# Mutating a nanobody against a putative quinol monooxygenase

Target, a putative quinol monooxygenase from Micromonosporaceae: MPSYTVIAHYRTTEADARTVREVLSRHAAASAAEPGCVTFTAHQHADDPTRFVLYEVYADEAAFADHRATPHFRDNIEGIVVPLLLERTWTALSKIEPTAPR

Starting nanobody, numbered sequentially along its chain: QVQLQESGGGLVQAGGSLRLSCAASGQTSLILSMGWFRQAPGKEREFVALIQLRIGTTYYADSVQGRFTISRDNAETTVYLQMNSLKPEDTAVYYCAASEYTDERSPGFYPYWGQGTQVTVSS

Here is the predicted structure of the unmutated complex.
């Protein structure tokens, strides 16, 4: 079954950046423990502390839907992070599998 | 959740103006952008304009650029669409939409919609 990859980009204010970083740290841990989550890592830009990138891989699109229905998504993302964001974008991706060697 | 209510549609002669309003209620702290879409008879719903609520950045479809202006009321989550120099081609049902993301222009990715308001531009 094809994996379902999500790249999310967040921007907040300088005043809120520490809060967003701390919440994303625990959100990544809770998300990585989901049965349908293959990878969940959160990153802060090296040269802009107000910008973050989430790299998320799920077993399939249904597993991504399950992720959005979890208590930790509601509590962390909807409850804390999104109210602090100035910008929020995302892209869904399908992995391009490398060809098998002959 | 989020409820959206449009108002301000009607009948106007070509060259005229209308101003649409959309008021949002409910969990509005989750809403990062609001926009307008329109659907003419027999056509797909198409993007018109959006505004990023926290920073005020606006985007417009090419067909309305320079004629339509989207804006917001700072005190409430209410957006407006000022439509000037209206053409018969602008005739459509106009829908307000809201998103938890800031740059989405595709109608399939909007979770919250108003019921629509009719704009009719007579020639």
């Amino acid at each position: 079954m094809p994996s379902y990859t999500v790249i999310a980009h967040y921007r907040t204010t300088e005043a809120d950046a520490r809060t967003v970083r701390e919440v994303l740290s625990r959100h990544a841990a809770a998300s990585a423990a989901e049965p349908g989550c293959v990878t969940f890592t959160a990153h802060q830009h090296a040269d802009d502390p107000t910008r973050f990138v989430l790299y998320e891989v799920y077993a399939d699109e249904a597993a991504f839907a399950d992720h959005r229905a979890t208590p930790h998504f509601r509590d962390n993302i909807e409850g804390i992070v999104v109210p602090l964001l100035l910008e929020r974008t995302w892209t869904a991706l399908s992995k391009i599998e490398p060809t098998a060697p002959r | 959740q989020v409820q959206l209510q449009e108002s301000g549609g009607g009948l106007v002669q070509a060259g005229g103006s209308l101003r649409l309003s959309c008021a949002a209620s409910g969990q509005t702290s989750l809403i990062l952008s609001m926009g307008w879409f329109r659907q003419a008879p027999g056509k797909e719903r198409e993007f018109v304009a959006l505004i990023q609520l926290r920073i005020g950045t606006t985007y417009y479809a090419d067909s309305v650029q320079g004629r339509f202006t989207i804006s917001r009321d700072n005190a409430e989550t209410t957006v407006y669409l000022q439509m000037n120099s209206l053409k018969p081609e602008d005739t459509a049902v106009y829908y307000c939409a809201a998103s938890e993301y800031t740059d989405e222009r595709s109608p399939g990715f909007y979770p919250y919609w108003g019921q629509g308001t009719q704009v009719t531009v007579s020639s």

All structures and binding effects here were computed rather than measured, and would need confirming by experiment.

## Leu32 to Met, Ile55 to Lys, Tyr101 to Leu, Thr102 to Lys

Modelling suggested that these mutations greatly hindered recognition relative to the starting nanobody, the first baseline. In the binder's CDR3, Tyr101 had hydrogen-bonded to target Arg68, and Thr102 to the backbone of target Arg88. The variant could not be placed reliably, and no single mutation could be blamed.

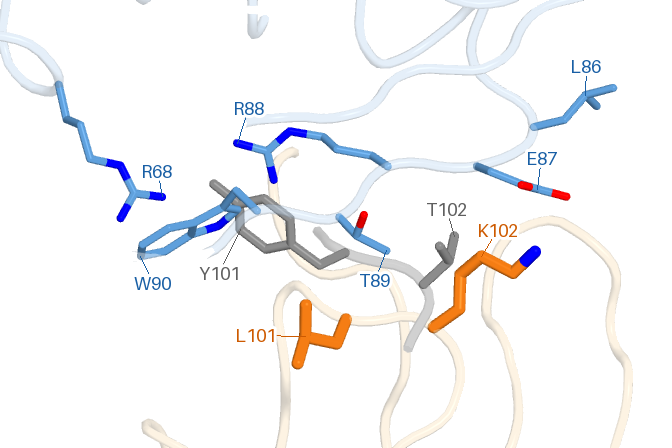
Tyr101 to Leu and Thr102 to Lys near target Arg68 and Arg88, with old side chains gray, new ones orange and target residues blue. These views use one predicted model apiece and draw its polar contacts as dashes; only those that persist from model to model count as bonds in the text.

## Gln52 to Tyr, Glu100 to Trp, Tyr101 to Gln, Thr102 to Asp

Against the baseline, this variant was predicted to be far worse. Binder Glu100 had formed a salt bridge with target Arg88, which neutral tryptophan cannot replace. That loss may have contributed, although the new contacts were uncertain.

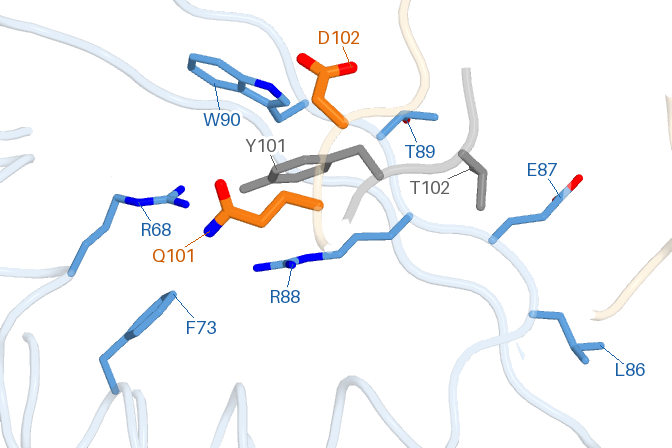
Thr102 to Asp and Tyr101 to Gln, overlaid on the baseline pose near target Arg68, Glu87 and Arg88.

## Leu30 to Val, Arg54 to Phe, Tyr101 to Gly

Engineered into the baseline, these mutations sharply loosened predicted binding. In CDR2, Arg54 had hydrogen-bonded to the target backbone at Val82, Pro83 and Leu85. A phenylalanine side chain cannot make those bonds, and glycine removed the ring that had rested against target Arg88, Thr89 and Trp90. No dependable complex emerged.

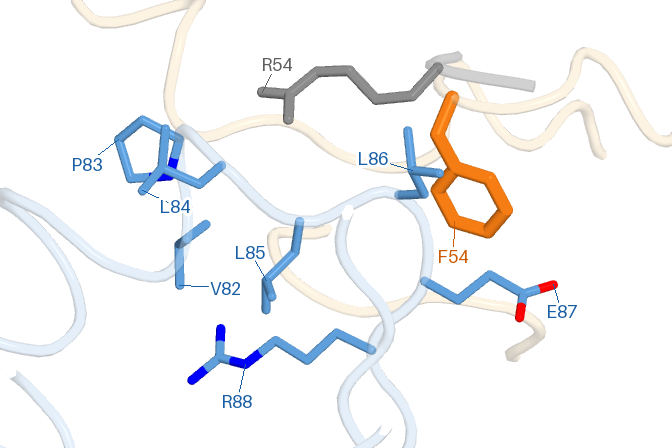
Arg54 to Phe, overlaid on the baseline pose near target Val82, Pro83 and Leu85.

## Arg54 to His, Ile55 to Thr, Tyr101 to Asn, Thr102 to Ser

Under this variant, interaction with the target was predicted to be favoured, and it became the baseline. Binder His54 kept the hydrogen bond to the target's Leu85 backbone and leaned on its Val82, while binder Thr55 still touched target Leu86. In CDR3, Asn101 traded the bond to target Arg68 for one to the Trp90 backbone, and Ser102 preserved the backbone pairing with target Arg88.

Elsewhere, binder Leu30 reached target Phe73. Binder Glu100 lost its backbone hydrogen bond to target Arg88, but gained a bond to Trp90 and no longer sat near the like-charged Glu78. Smaller side chains may have let the loops settle more comfortably, though no mutation was isolated.

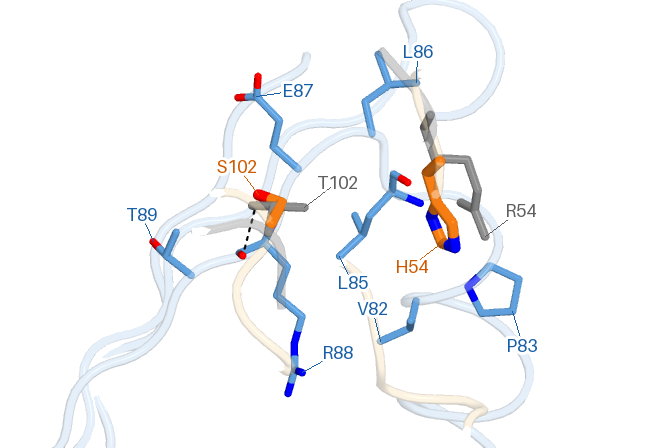
Arg54 to His and Thr102 to Ser near target Val82, Leu85 and Arg88.

## Leu32 to Met

With Leu32 to Met, the nanobody was predicted to bind more tightly, and the mutation was carried forward. This CDR1 leucine had touched only target Arg88, whereas methionine also reached Glu87. Its longer, flexible chain probably fitted better along the target strand, where even charged residues offer nonpolar carbons.

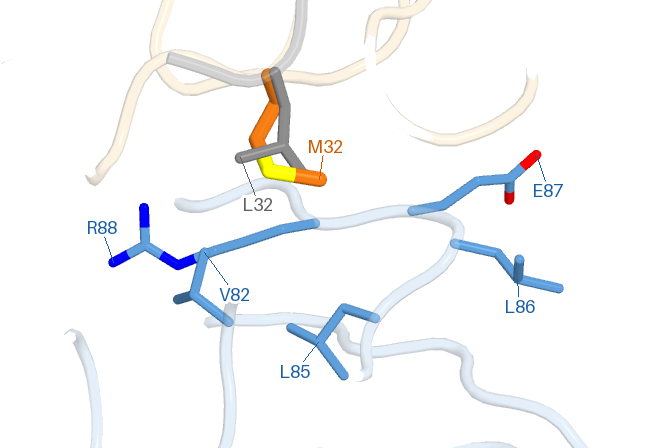
Leu32 to Met beside target Glu87 and Arg88.

## Leu30 to Arg, Thr55 to Val, Asn101 to Ser, Ser102 to Lys

For this variant, computed affinity fell far below the new baseline, and the binding geometry was unresolved. Binder Leu30 had nestled against target Phe73, Glu78 and Val82. Despite the glutamate, this largely hydrophobic patch may have suited arginine poorly.

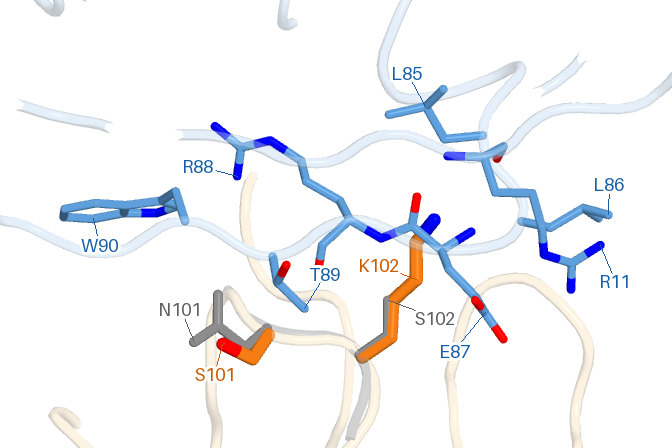
Ser102 to Lys and Asn101 to Ser, overlaid on the baseline pose near target Glu87 through Trp90.

## Ser29 to Lys, Met32 to Glu, Gln52 to Tyr, Thr55 to Tyr

The model suggested that these mutations severely hindered recognition, and offered no trustworthy placement. Binder Ser29 had hydrogen-bonded to target Glu78, and binder Met32 had lain against target Glu87. A glutamate replacing that methionine might have been repelled.

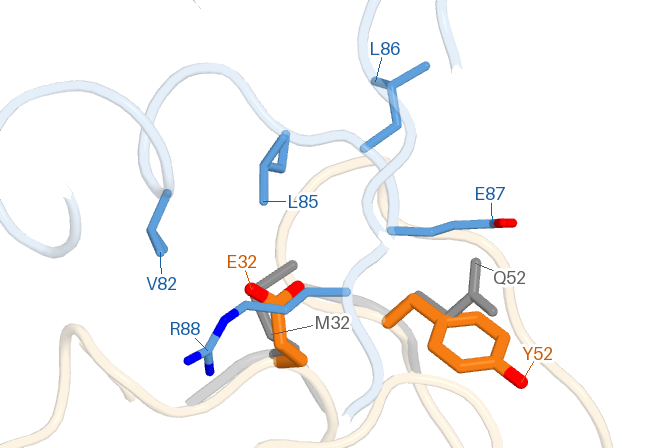
Met32 to Glu and Gln52 to Tyr, overlaid on the baseline pose near target Glu87 and Arg88.

## Leu30 to Lys, Met32 to Thr, Ser102 to Gln

Compared with the baseline, the prediction was far worse. Both CDR1 mutations replaced hydrophobic side chains with charged or polar ones, plausibly weakening the packing around target Phe73, Val82 and Arg88. There was no reliable structure to check this against.

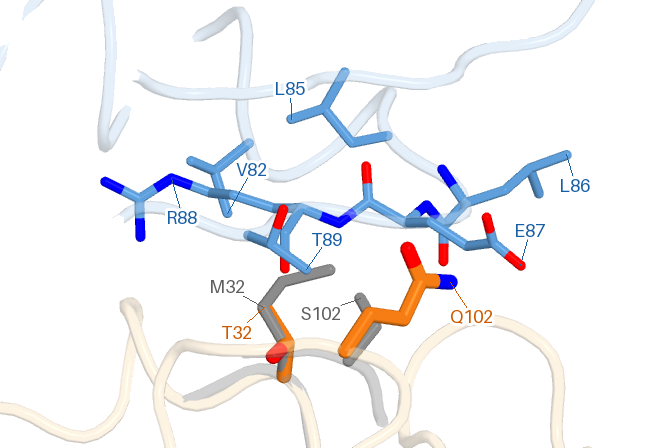
Ser102 to Gln and Met32 to Thr, overlaid on the baseline pose near target Glu87 and Arg88.

## Glu100 to Trp, Asn101 to Tyr, Ser102 to Leu

Built into the baseline, these mutations greatly loosened modelled binding and left the nanobody's position uncertain. Binder Glu100 had formed salt bridges with target Arg68 and Arg88. Three consecutive bulky residues removed that charge and may have crowded the target strand.

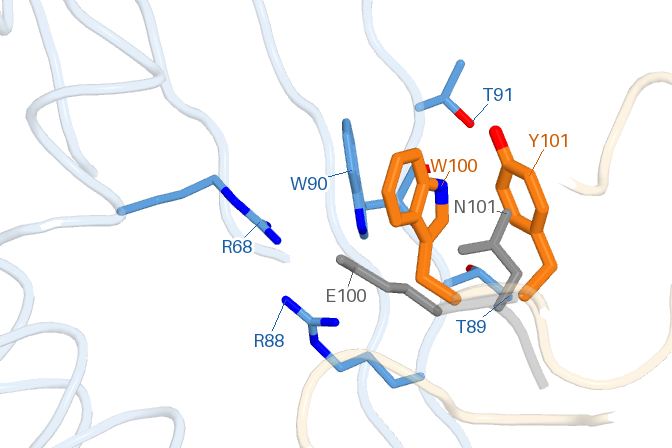
Glu100 to Trp and Asn101 to Tyr, overlaid on the baseline pose near target Arg68, Arg88 and Trp90.

## Met32 to Trp

Under Met32 to Trp, interaction was predicted to be strongly disfavoured. Tryptophan kept contact with target Glu87 and Arg88 and added Val82, Leu85 and Leu86. However, binder His54 and Thr55 lost their packing against target Leu86, as did binder Ser102 against target Glu87. The large ring apparently gained its contacts at its neighbours' expense.

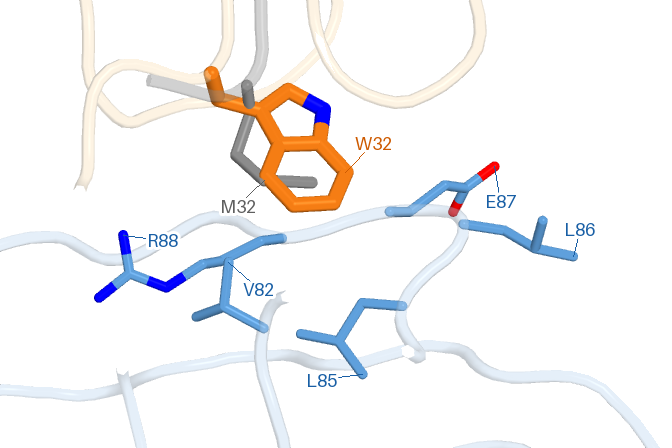
Met32 to Trp among target Val82, Leu86, Glu87 and Arg88.

## Thr57 to Ile

With Thr57 to Ile, the nanobody was expected to bind much like the baseline, and the mutation was not kept. Neither side chain at this CDR2 position touched the target consistently, which probably explains the indifference.

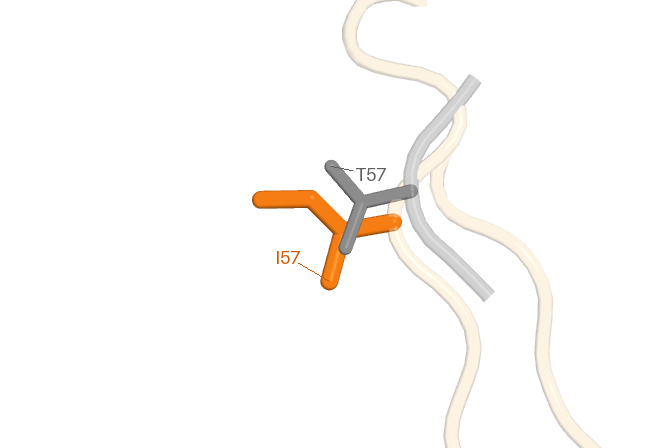
Thr57 to Ile, with no target residue close enough to draw.

## Thr55 to Gly, Asn101 to Tyr, Ser102 to Thr

For this variant, predicted affinity fell steeply. Binder Gly55 only grazed target Leu86. Binder Tyr101 covered target Arg88 through Trp90, but the hydrogen bonds to Trp90 from binder positions 100 and 101 disappeared. Since binder Thr102 retained the backbone pairing, the other two mutations seemed likelier causes.

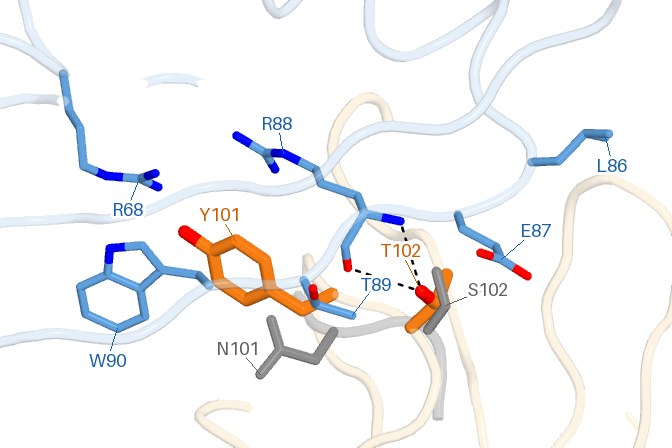
Ser102 to Thr and Asn101 to Tyr near target Arg88, Thr89 and Trp90.

## Leu30 to Val, His54 to Tyr, Glu100 to Tyr, Asn101 to Leu

Modelling suggested that this combination greatly hindered recognition, with no credible bound arrangement. It removed the charge of binder Glu100 and replaced binder His54 and Asn101, both hydrogen-bonded to the target backbone. Any of these changes could have mattered, as could shortening binder Leu30.

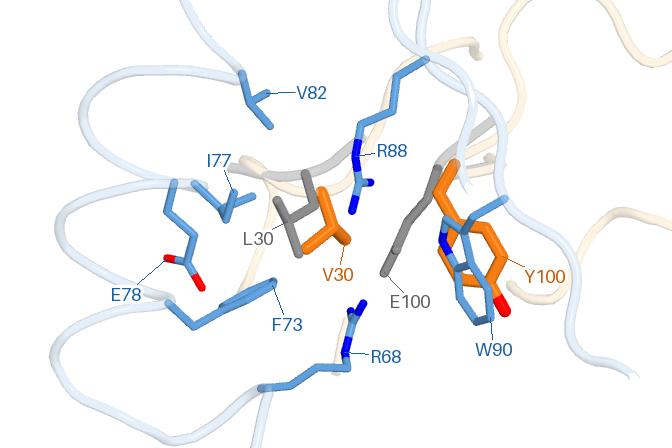
Leu30 to Val and Glu100 to Tyr, overlaid on the baseline pose near target Arg68, Phe73 and Arg88.

## Leu30 to Val

Set against the baseline, Leu30 to Val alone was computed to be far worse. Valine still touched target Glu78 but lost Phe73 and Val82. Hydrophobicity was apparently not enough without leucine's reach.

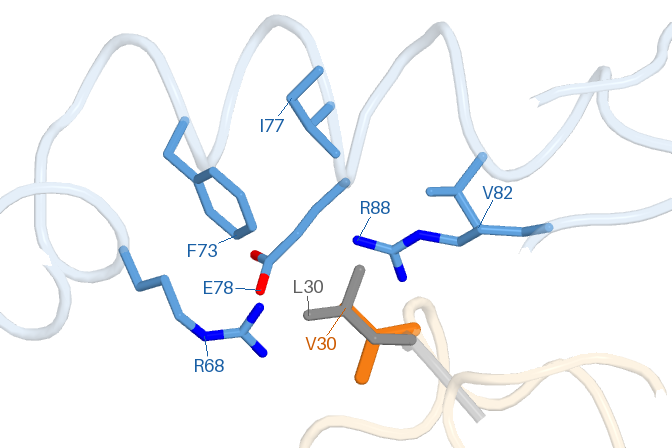
Leu30 to Val near target Phe73, Glu78 and Val82.

## Ile31 to Val, Glu104 to Gln, Tyr110 to Asn

Introduced into the baseline, these mutations tightened predicted binding, and all were carried forward. None of these CDR1 and CDR3 positions made lasting contact with the target before or after, so the contacts did not explain the gain.

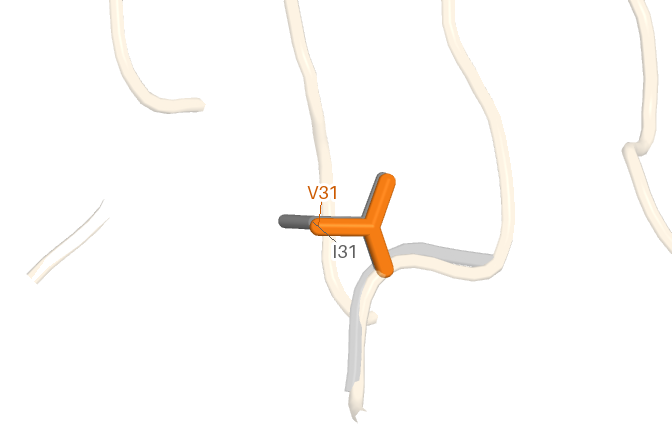
Ile31 to Val, with no target residue near enough to show.

## Met32 to Asn

Under Met32 to Asn, the modelled interaction was heavily disfavoured. Methionine had rested on target Glu87 and Arg88, whereas the shorter, polar asparagine merely brushed Val82 and Arg88. Binder Leu30 and His54 also lost their packing against target Val82, and His54 its bond to target Leu85, suggesting that methionine helped seat both loops.

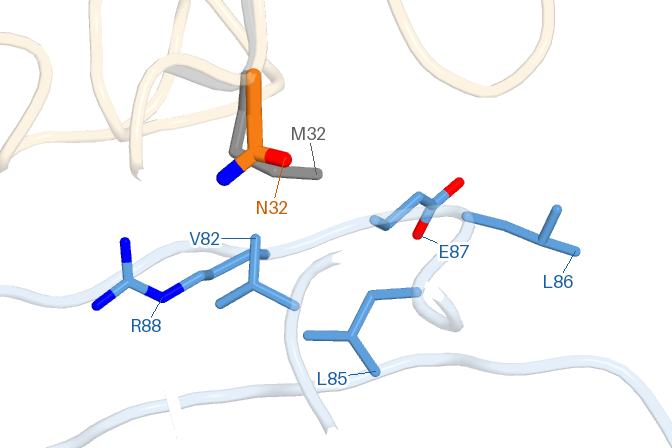
Met32 to Asn near target Val82, Glu87 and Arg88.

## Thr55 to Ser, Asn101 to Asp, Ser102 to Gln, Pro107 to Phe

With these mutations, the nanobody was predicted to bind far more loosely, so the baseline stood. Binder Asn101 and Ser102 had hydrogen-bonded to the target backbone. Aspartate lacks asparagine's donor group, and glutamine may have been too long, but no convincing structure emerged to test either idea.

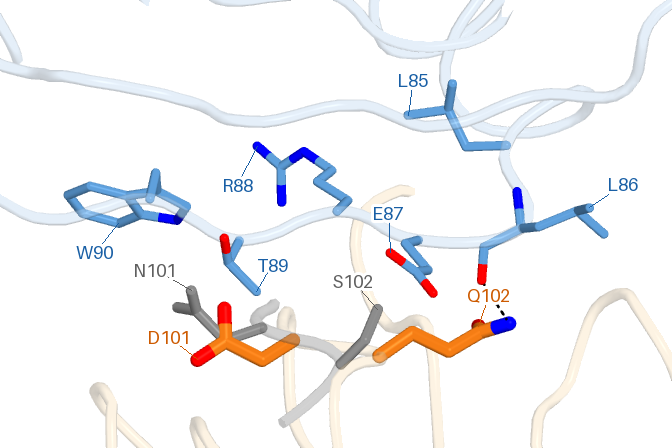
Ser102 to Gln and Asn101 to Asp near target Arg88, Thr89 and Trp90.

## The final design and what the target wants

The best design was predicted to bind far better than the start. It carried Ile31 to Val, Leu32 to Met, Arg54 to His, Ile55 to Thr, Tyr101 to Asn, Thr102 to Ser, Glu104 to Gln and Tyr110 to Asn.

Final sequence: QVQLQESGGGLVQAGGSLRLSCAASGQTSLVMSMGWFRQAPGKEREFVALIQLHTGTTYYADSVQGRFTISRDNAETTVYLQMNSLKPEDTAVYYCAASENSDQRSPGFNPYWGQGTQVTVSS

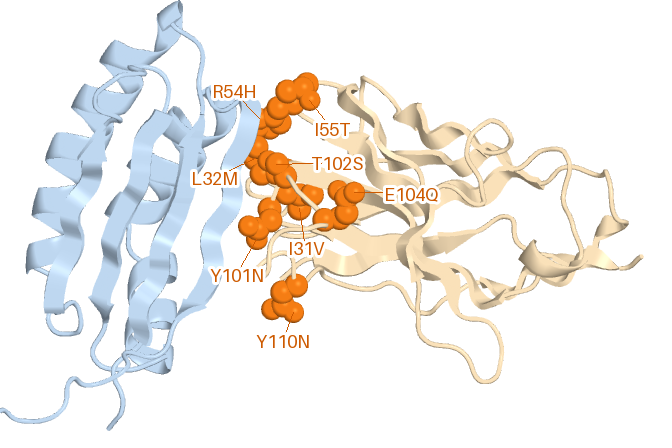
The final complex, with the target pale blue, the binder pale orange and side chains that differ from the start as orange spheres.

In CDR1, the predictions favoured well-sized hydrophobic side chains: Leu30 to reach target Phe73 and Val82, and flexible Met32 along target Glu87 and Arg88. Single mutations supported these preferences directly, arguing against valine at 30 and tryptophan or asparagine at 32. Binder Ser29 added a hydrogen bond to target Glu78.

Elsewhere the evidence came from combined mutations and was less certain. The predictions favoured acidic Glu100 in CDR3, paired with target Arg68 and Arg88, followed by compact, polar Asn101 and Ser102, bonded to the target backbone at Trp90 and Arg88. In CDR2 they favoured modestly sized His54 and Thr55 against target Leu86, with the histidine bonded to the target's Leu85 backbone. They argued against combinations that removed the charge at binder position 100 or put anything larger than threonine at 102, and against bulk that gained contacts locally while costing them elsewhere.